User: The target is an archaeal DUF4258 domain-containing protein.

Target sequence: MIINEVSIRNPIKKKLRFKHGINEEEINEVLLNNKPIFKKSRGLYLSIGFKQKYLTIIFSYDKINKMANIITAYPSSKWQINLYKEMKK

Starting nanobody, numbered sequentially along the chain: QVQLQESGGGLVQAGGSLRLSCAASGRTFSIASYGWFRQAPGTEREFVAAIDNYGIFSYYADSVKGRFTISIDKAKNTVYLQMNSLKPEDTAVYYCAATRSHSFDGEYDYWGQGTQVTVSS

Predicted structure:
């Protein structure tokens, strides 16, 4: 999957910072630079990647512009971290 | 603030199948994950399966992996457990649970009353 751009609406940015301590820069680094893993279901994507901590990022994908539209993000669960490690062997 | 109601339990022969349903109501927008747990008489409740609120990531106990499938219909706020190739050792009361935490392996905040599944040999 190729992602050229990440889009996060302001209400979502504020929610992620307040509830999870996650800023836009962390999401951008994970999705654009840190080669995360991806899972897809029902038109949505779940990504697991690392930037100082493991993040799980849920987004919709604009295939034409190769843009990830962020729905939510949070610190990854132990099971999600284990999946990431298995797929990165 | 969240109510969970299981259905679909019953008596089935070994090798058979059942599908459990868990209808969620109330403040369901706050739920991050759902899980299924089970408890047989004289045992501790054990984890069966969990799924995120978007239906993308699921996790299974080793004892049910490959036989059970958890799924979610967000439009109906309903979680399912499809149980195939049932064995007598699957006999238990099955509980639906929900948590506001994205940590699937943490404590669950809301619990249903349970539905009995009995697998005869």
């Amino acid at each position: 999957m190729i992602i050229n751009e990440v889009s996060i609406r302001n209400p979502i940015k504020k929610k992620l910072r307040f509830k999870h301590g996650i800023n836009e820069e962390e999401i951008n680094e994970v999705l654009l630079n840190n080669k995360p893993i991806f899972k897809k279901s029902r038109g949505l994507y779940l990504s697991i990647g690392f930037k100082q901590k493991y993040l799980t990022i849920i987004f919709s994908y604009d295939k034409i512009n190769k843009m990830a539209n962020i729905i939510t993000a949070y610190p990854s669960s132990k099971w999600q971290i284990n999946l990431y490690k298995e797929m990165k062997k | 603030q969240v109510q969970l109601q299981e259905s679909g339990g019953g008596l089935v022969q070994a090798g058979g199948s059942l599908r459990l349903s868990c209808a969620a109501s109330g403040r369901t927008f706050s739920i991050a994950s759902y899980g299924w747990f089970r408890q047989a008489p004289g045992t501790e409740r054990e984890f069966v399966a969990a799924i995120d609120n978007y239906g993308i990531f699921s996790y299974y106990a080793d004892s049910v992996k490959g036989r059970f499938t958890i799924s979610i219909d967000k439009a109906k706020n309903t979680v399912y457990l499809q149980m195939n190739s049932l064995k007598p050792e699957d006999t238990a009361v099955y509980y639906c649970a929900a948590t506001r935490s994205h940590s699937f392996d943490g404590e669950y905040d809301y619990w249903g009353q349970g539905t009995q599944v009995t697998v005869s040999s």

Every structure and outcome here comes from a computational model's assessment of the interface, with nothing measured in a lab.

What does F57L do in the nanobody?

Reply: F57L is predicted to boost binding, so this mutant becomes the reference, the design that further mutations build on. In CDR2, F57 rests against the target's helical residues W79, Q80 and L83. Leucine keeps L83 and reaches the strand residues K39 and L46, suggesting that a smaller, branched side chain fits better between helix and sheet. Elsewhere, binder H102 gains a hydrogen bond to target Y74, while binder F47 and D105 lose contact with target W79.

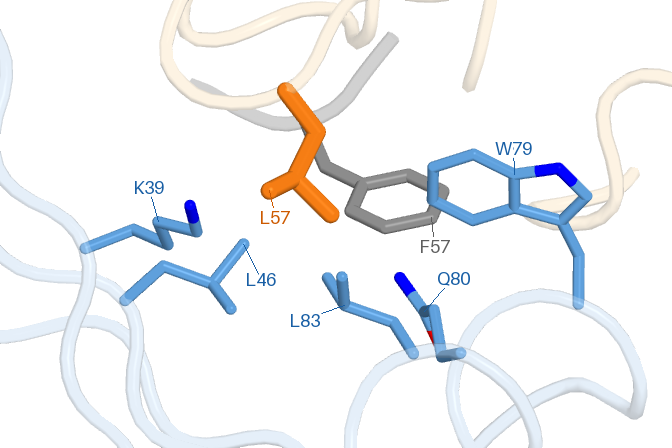
F57L beside target K39, L46, W79, Q80 and L83, with the old side chain in gray, the new one in orange and target residues in blue. The close-ups each come from a single predicted structure, whose polar contacts are dashed; the text goes by what most predictions agree on, which may be fewer bonds.

User: What about A32L in CDR1?

Reply: By the model, this mutant is less likely to bind, and A32 stays. Neither alanine nor leucine makes a consistent contact with the target here, so the contacts do not explain the drop.

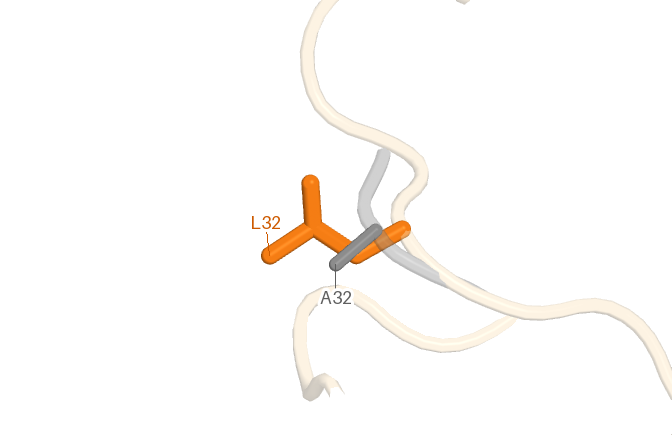
A32L, with no target residue near enough to be shown.

User: How does I56L fare?

Reply: It is predicted to diminish binding sharply and is dropped. In the reference, I56 of CDR2 lies against the target's strands, touching K39, S41, L44, L46 and I58. The model cannot place the mutant reliably, so there are no new contacts to compare. Since leucine has the same size and similar hydrophobicity, the site probably depends on shape, with isoleucine branching closer to the backbone.

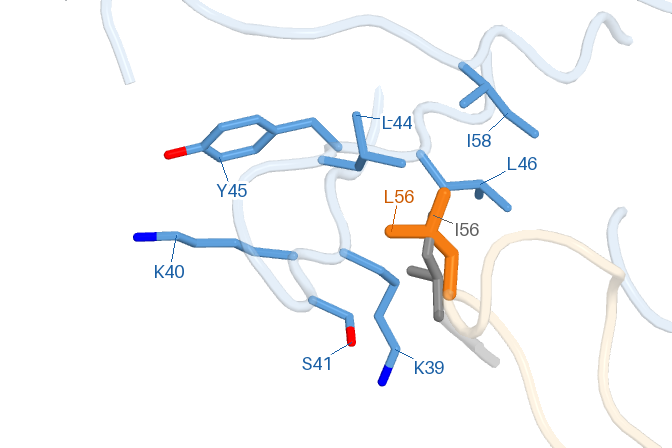
I56L among target K39, S41, L44, L46 and I58.

User: What happens with G55Y+L57F+H102L+S103G?

Reply: The combination is far less likely to bind, by the model, and the reference stands. In CDR2, the G55 backbone hydrogen bonds to target S41, and L57 touches target K39, L46 and L83. In CDR3, H102 hydrogen bonds to target Y74 and S77, while S103 grazes S77 and W79. No dependable arrangement emerges for the mutant. L57F undoes an earlier gain, but the loss cannot be assigned to any one mutation.

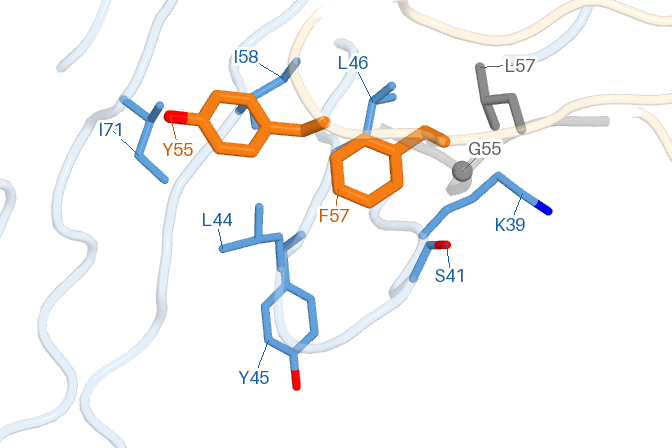
L57F and G55Y near target K39, S41, L44, L46, I58 and I71.

User: And S103F on its own?

Reply: Predicted binding falls steeply, so serine stays. Binder S103 only brushes target S77 and W79, yet with phenylalanine the model finds no convincing complex. A light contact need not mean spare room: the ring may crowd the target or distort CDR3.

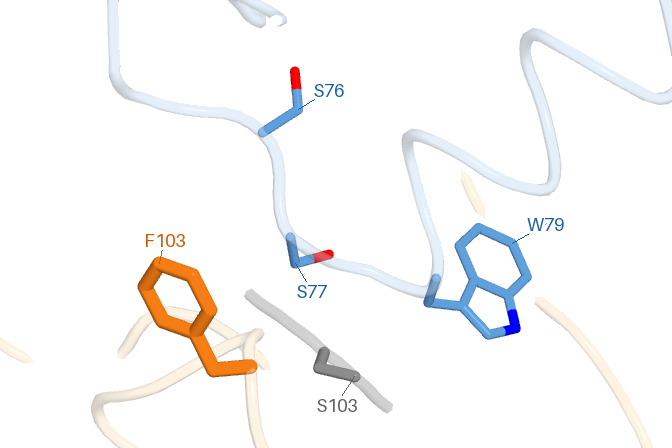
S103F laid onto the reference pose, beside target S76, S77 and W79.

User: What does S103L give?

Reply: This mutant is also much less likely to bind, by the model, and is set aside. Serine's faint contact with target S77 and W79 again gives way to an uncertain placement. With both an aromatic and an aliphatic replacement faring badly, the position seems to need something small or polar.

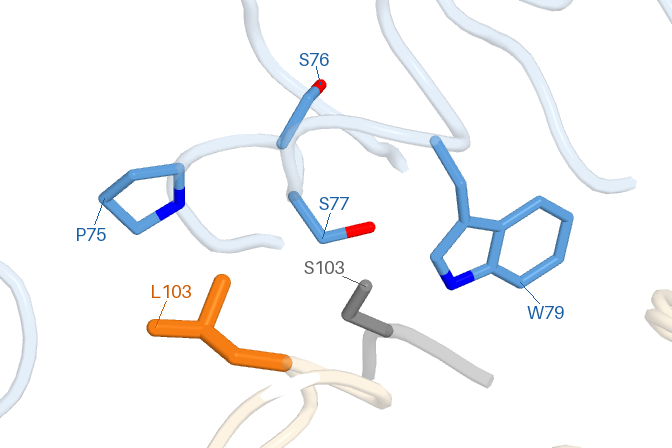
S103L with target P75, S76, S77 and W79.

User: How about F104Y, next door?

Reply: Predicted binding is about unchanged, and the reference keeps F104. That CDR3 ring lies against target W79, whereas tyrosine has no lasting contact and the nanobody shifts. Binder A32 now meets target Y74, and binder S33 and A50 meet W79. In exchange, binder G55 loses its hydrogen bond to target S41, and H102 lets go of target Y74. The gains and losses appear to cancel.

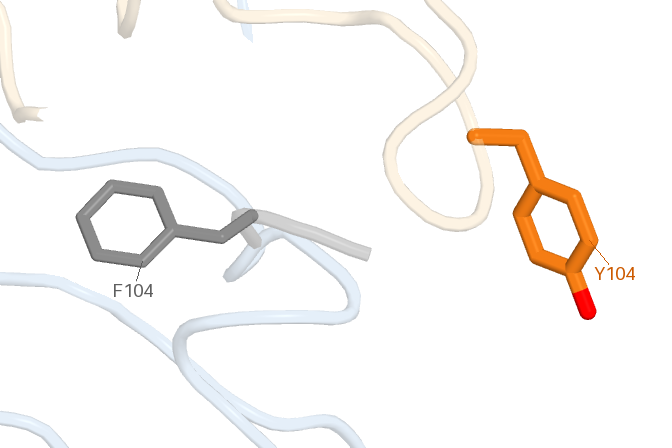
F104Y with the old binder laid onto the new pose and no target residue close enough to show.

User: What is the effect of Y108F?

Reply: Y108F makes the nanobody more likely to bind, by the model, and joins F57L in the reference. Y108 in CDR3 has no stable target contact, but phenylalanine settles against target W79. The pose shifts, bringing binder A32 onto target Y74 and letting binder S33 hydrogen bond to target S77 and W79. Binder G55 loses its bond to target S41, and H102 leaves target Y74. Removing the hydroxyl plausibly lets the ring sit against tryptophan without burying a polar group.

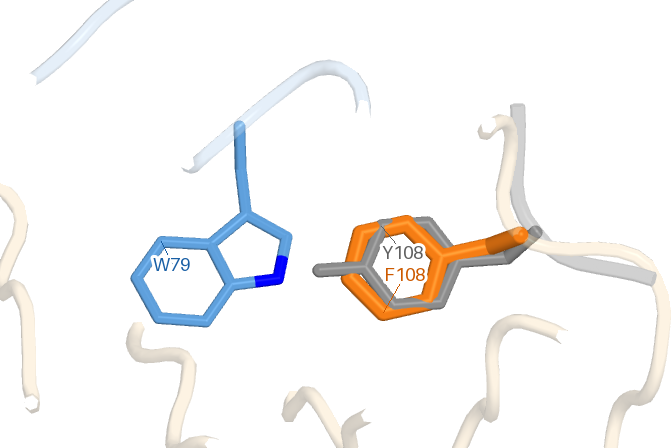
Y108F beside target W79, with the old binder laid onto the new pose.

User: From there, what does S33K+Y54N+T99R+S101D do?

Reply: It is predicted to diminish binding greatly, and none of it is kept. In the reference, binder S33 and T99 hydrogen bond to target S77, with S33 also bonding to W79. Binder Y54 covers target I58, I71 and T72, and S101 touches target Y74. The mutant has no trustworthy pose. Long, positive side chains may crowd the area around S77, and asparagine offers less hydrophobic surface than tyrosine, but these effects cannot be separated.

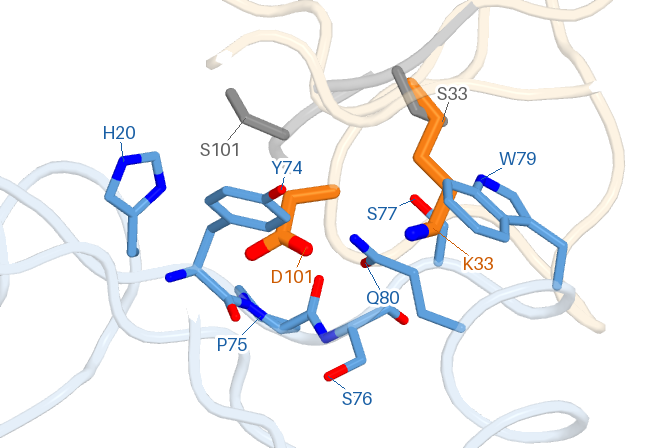
S101D and S33K laid onto the reference pose, near target H20, Y74, S77 and W79.

User: What about I51E in CDR2?

Reply: The model rates it about as likely to bind as the reference, which keeps I51. Either residue only skims target W79, although the mutant loses the hydrogen bond from binder S33 to target S77. The charge is probably tolerated because this side chain takes little part in the interface.

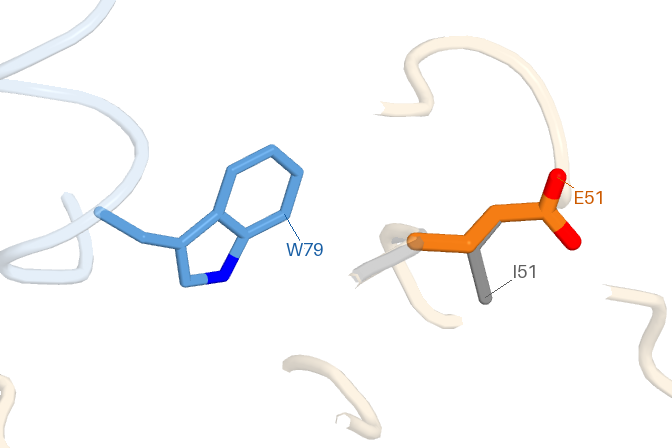
I51E with target W79.

User: How does S33K+Y59V+H102T+E107Y compare?

Reply: It is far less likely to bind, by the model, so the reference holds. Before the change, binder S33 and Y59 both touch target W79, H102 hydrogen bonds to the backbone of target K19, and E107 forms a salt bridge with target K78. Afterwards, the model cannot settle on a complex. S33K is shared with an earlier poor combination, which makes it suspect without isolating it.

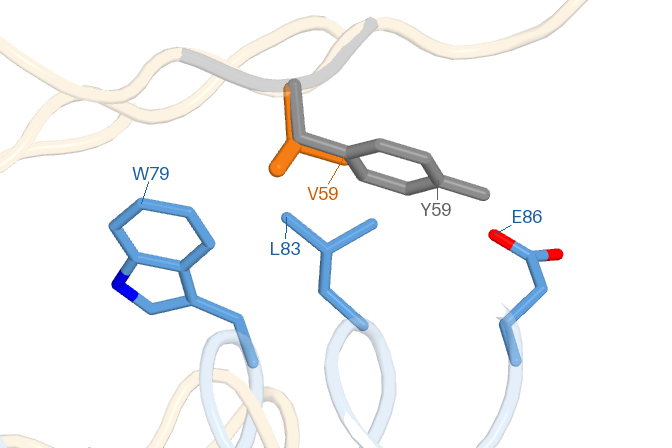
Y59V laid onto the reference pose, next to target W79, L83 and E86.

User: And A50M+D52Y+Y59R+T99S?

Reply: The prediction is a large loss of binding, and the mutant is discarded. In the reference, binder A50 and Y59 lean on target W79, D52 on target L46, and T99 hydrogen bonds to target S77. The mutant's placement is too uncertain to read. Added bulk at 50 and 52 could push CDR2 away, though the other mutations may matter as much.

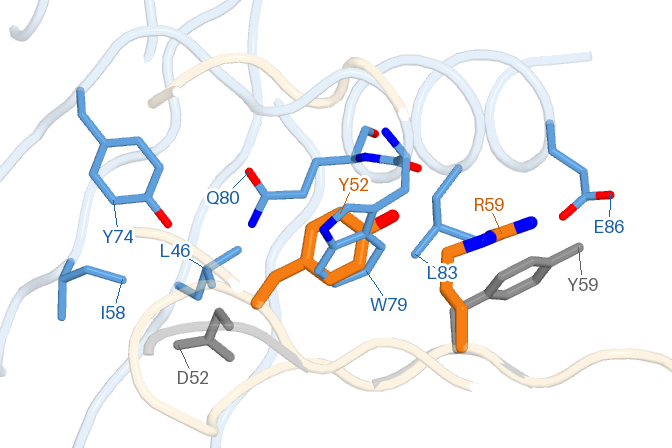
D52Y and Y59R laid onto the reference pose, among target L46, I58, W79, L83 and E86.

User: What does A32L do on the current reference?

Reply: This time it leaves predicted binding about level, and it is not adopted. Binder position 32 now touches target Y74 with either side chain. With leucine, the binder loses the S33 bond to target S77, the I56 contact with target I58 and the S101 contact with Y74. The pose shift that comes with Y108F may be why the earlier penalty disappears.

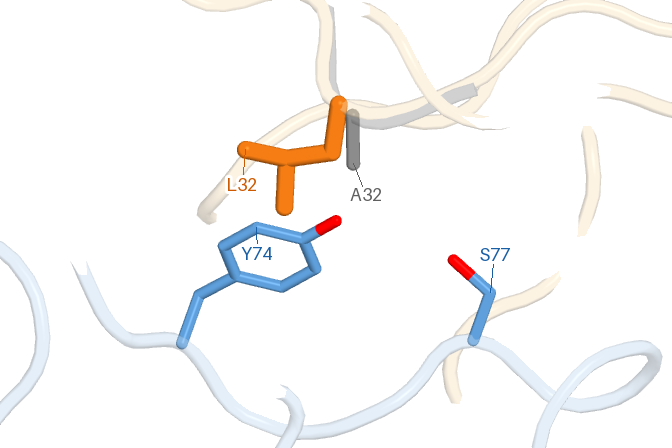
A32L beside target Y74 and S77.

User: What happens with F29Y+A32L+T99I+S101E?

Reply: Together they are predicted to boost binding, and all four enter the reference. Binder S101 touches target Y74, whereas E101 forms a salt bridge with target K19 and lies against H20. Binder L32 stays on Y74, and position 29 remains off the interface. I99 gives up threonine's hydrogen bond to target S77 and only grazes S77 and W79. Binder S33 also loses its bond to S77, while Y59 gains one to target E86. The new charge pair is an appealing explanation, but S101E is not tested alone.

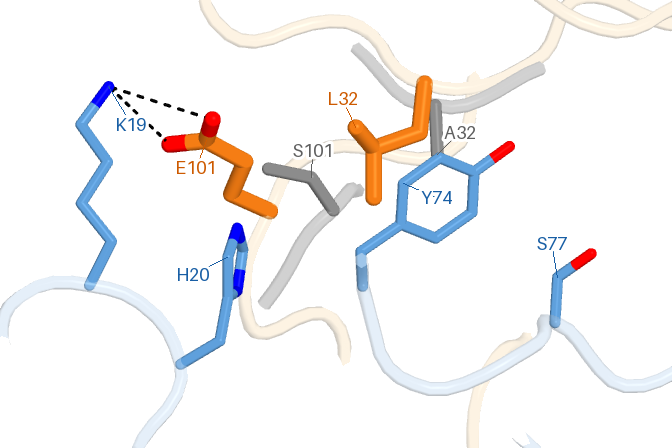
S101E and A32L with target K19, H20, Y74 and S77.

User: How does A50F fare?

Reply: By the model, binding becomes less likely, so A50 stays. This CDR2 alanine sits against target W79. Phenylalanine reaches Q80 as well, and binder F47 and Y59 make new contacts with W79. However, binder S33 loses its hydrogen bond and packing with W79, and L57 loses that residue too. The larger ring seems to displace better-fitting partners of the tryptophan.

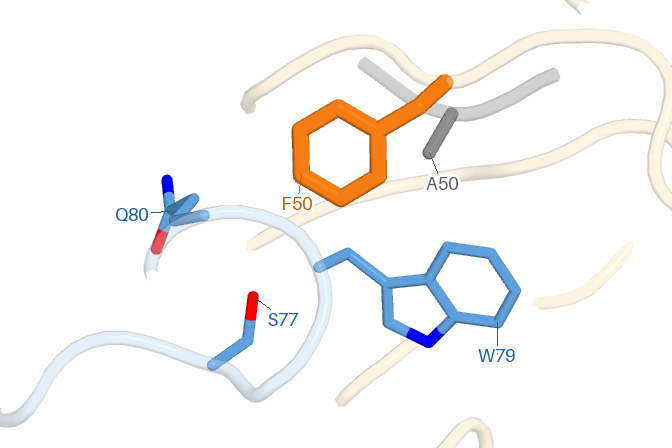
A50F near target S77, W79 and Q80.

User: What about the reversal L32A?

Reply: It is predicted to diminish binding, and leucine is retained. Both residues touch target Y74, but with alanine, binder E101 trades its salt bridge to target K19 for a hydrogen bond to H20 and contact with Y74. Leucine may help by occupying space at Y74 and steering E101 toward K19. That would fit its lack of benefit in the earlier mutants, which have S101.

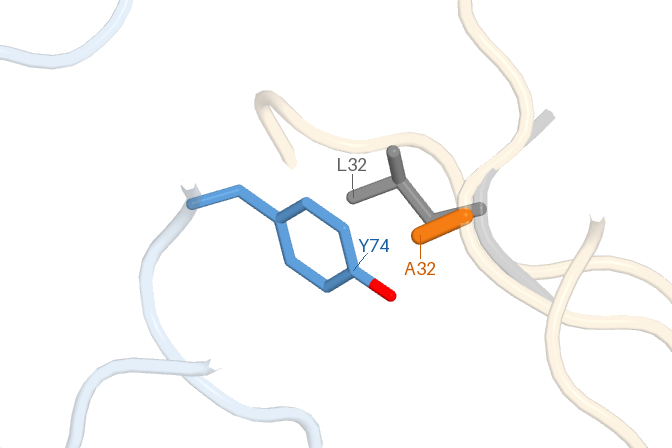
L32A beside target Y74.

User: What does S58D+E101K+H102F+F108L give?

Reply: This mutant is much less likely to bind, by the model, and is not kept. Binder K101 still touches target H20 but loses the salt bridge to K19, which it probably repels. F102 lies against target K19 and H20 without histidine's hydrogen bond to the K19 backbone. L108 loses target W79, and D58 lacks serine's slight contacts with W79 and L83. Target K78 also loses its backbone bond with binder G106 and its salt bridge with E107, which bonds to its backbone instead. Any of these losses could contribute.

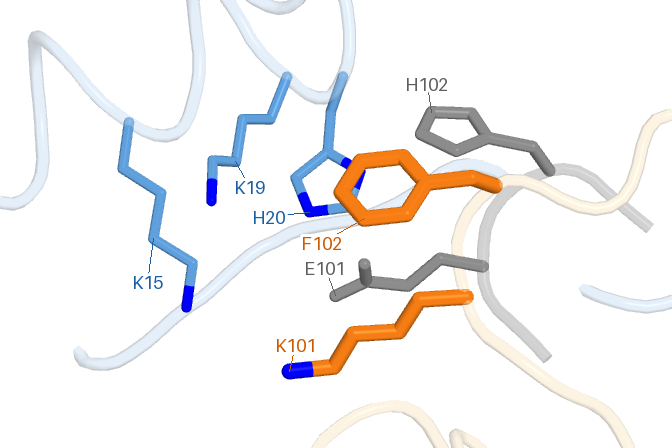
H102F and E101K near target K15, K19 and H20.

User: And S30T?

Reply: It makes no appreciable difference to predicted binding, so S30 stays. Neither residue at this CDR1 position holds a contact with the target, which probably explains why the extra methyl group matters so little.

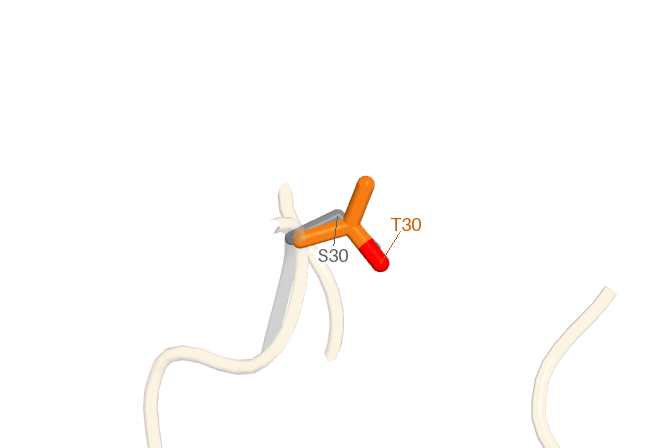
S30T, with no target residue close enough to appear.

User: Which design is best overall, and what does this target want from a binder?

Reply: The best carries F29Y+A32L+F57L+T99I+S101E+Y108F. By the model, it is far more likely to bind than the starting nanobody, and its interface is predicted with confidence.

Its sequence: QVQLQESGGGLVQAGGSLRLSCAASGRTYSILSYGWFRQAPGTEREFVAAIDNYGILSYYADSVKGRFTISIDKAKNTVYLQMNSLKPEDTAVYYCAAIREHSFDGEFDYWGQGTQVTVSS

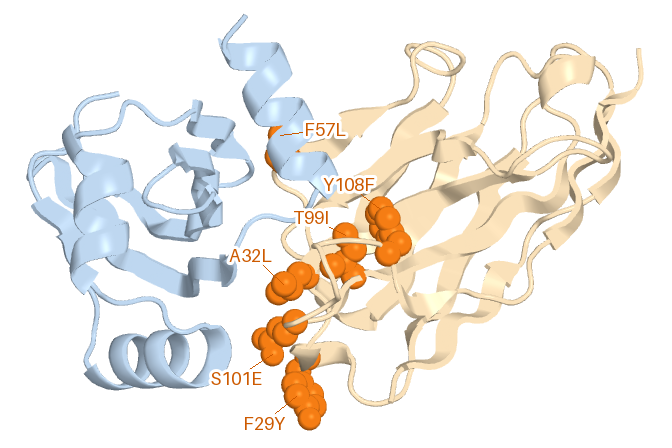
The whole final complex, with the target in pale blue, the binder in pale orange and side chains that differ from the start as orange spheres.

The predictions favor a binder that surrounds target W79 with a mix of small residues and larger hydrophobic ones. Binder S33 supplies a hydrogen bond, A50 stays compact, and L57, Y59 and F108 supply packing, with Y59 also bonding to target E86. On the target's strands, they favor closely fitted hydrophobic side chains in CDR2: Y54 against target L44, I58, I71 and T72, and I56 and L57 against target K39 and L46.

In CDR3, the favored design pairs acidic residues with target lysines, E101 with K19 and E107 with K78, while H102 and G106 hydrogen bond to the backbones of those same lysines. Leucine at binder position 32, against target Y74, is favored only in the design that also carries Y29, I99 and E101.

The predictions argue against leucine at binder position 56, large hydrophobic residues at 103 and phenylalanine at 50. Lysine at 33 or 101 also looks risky, though that evidence comes only from combined mutations.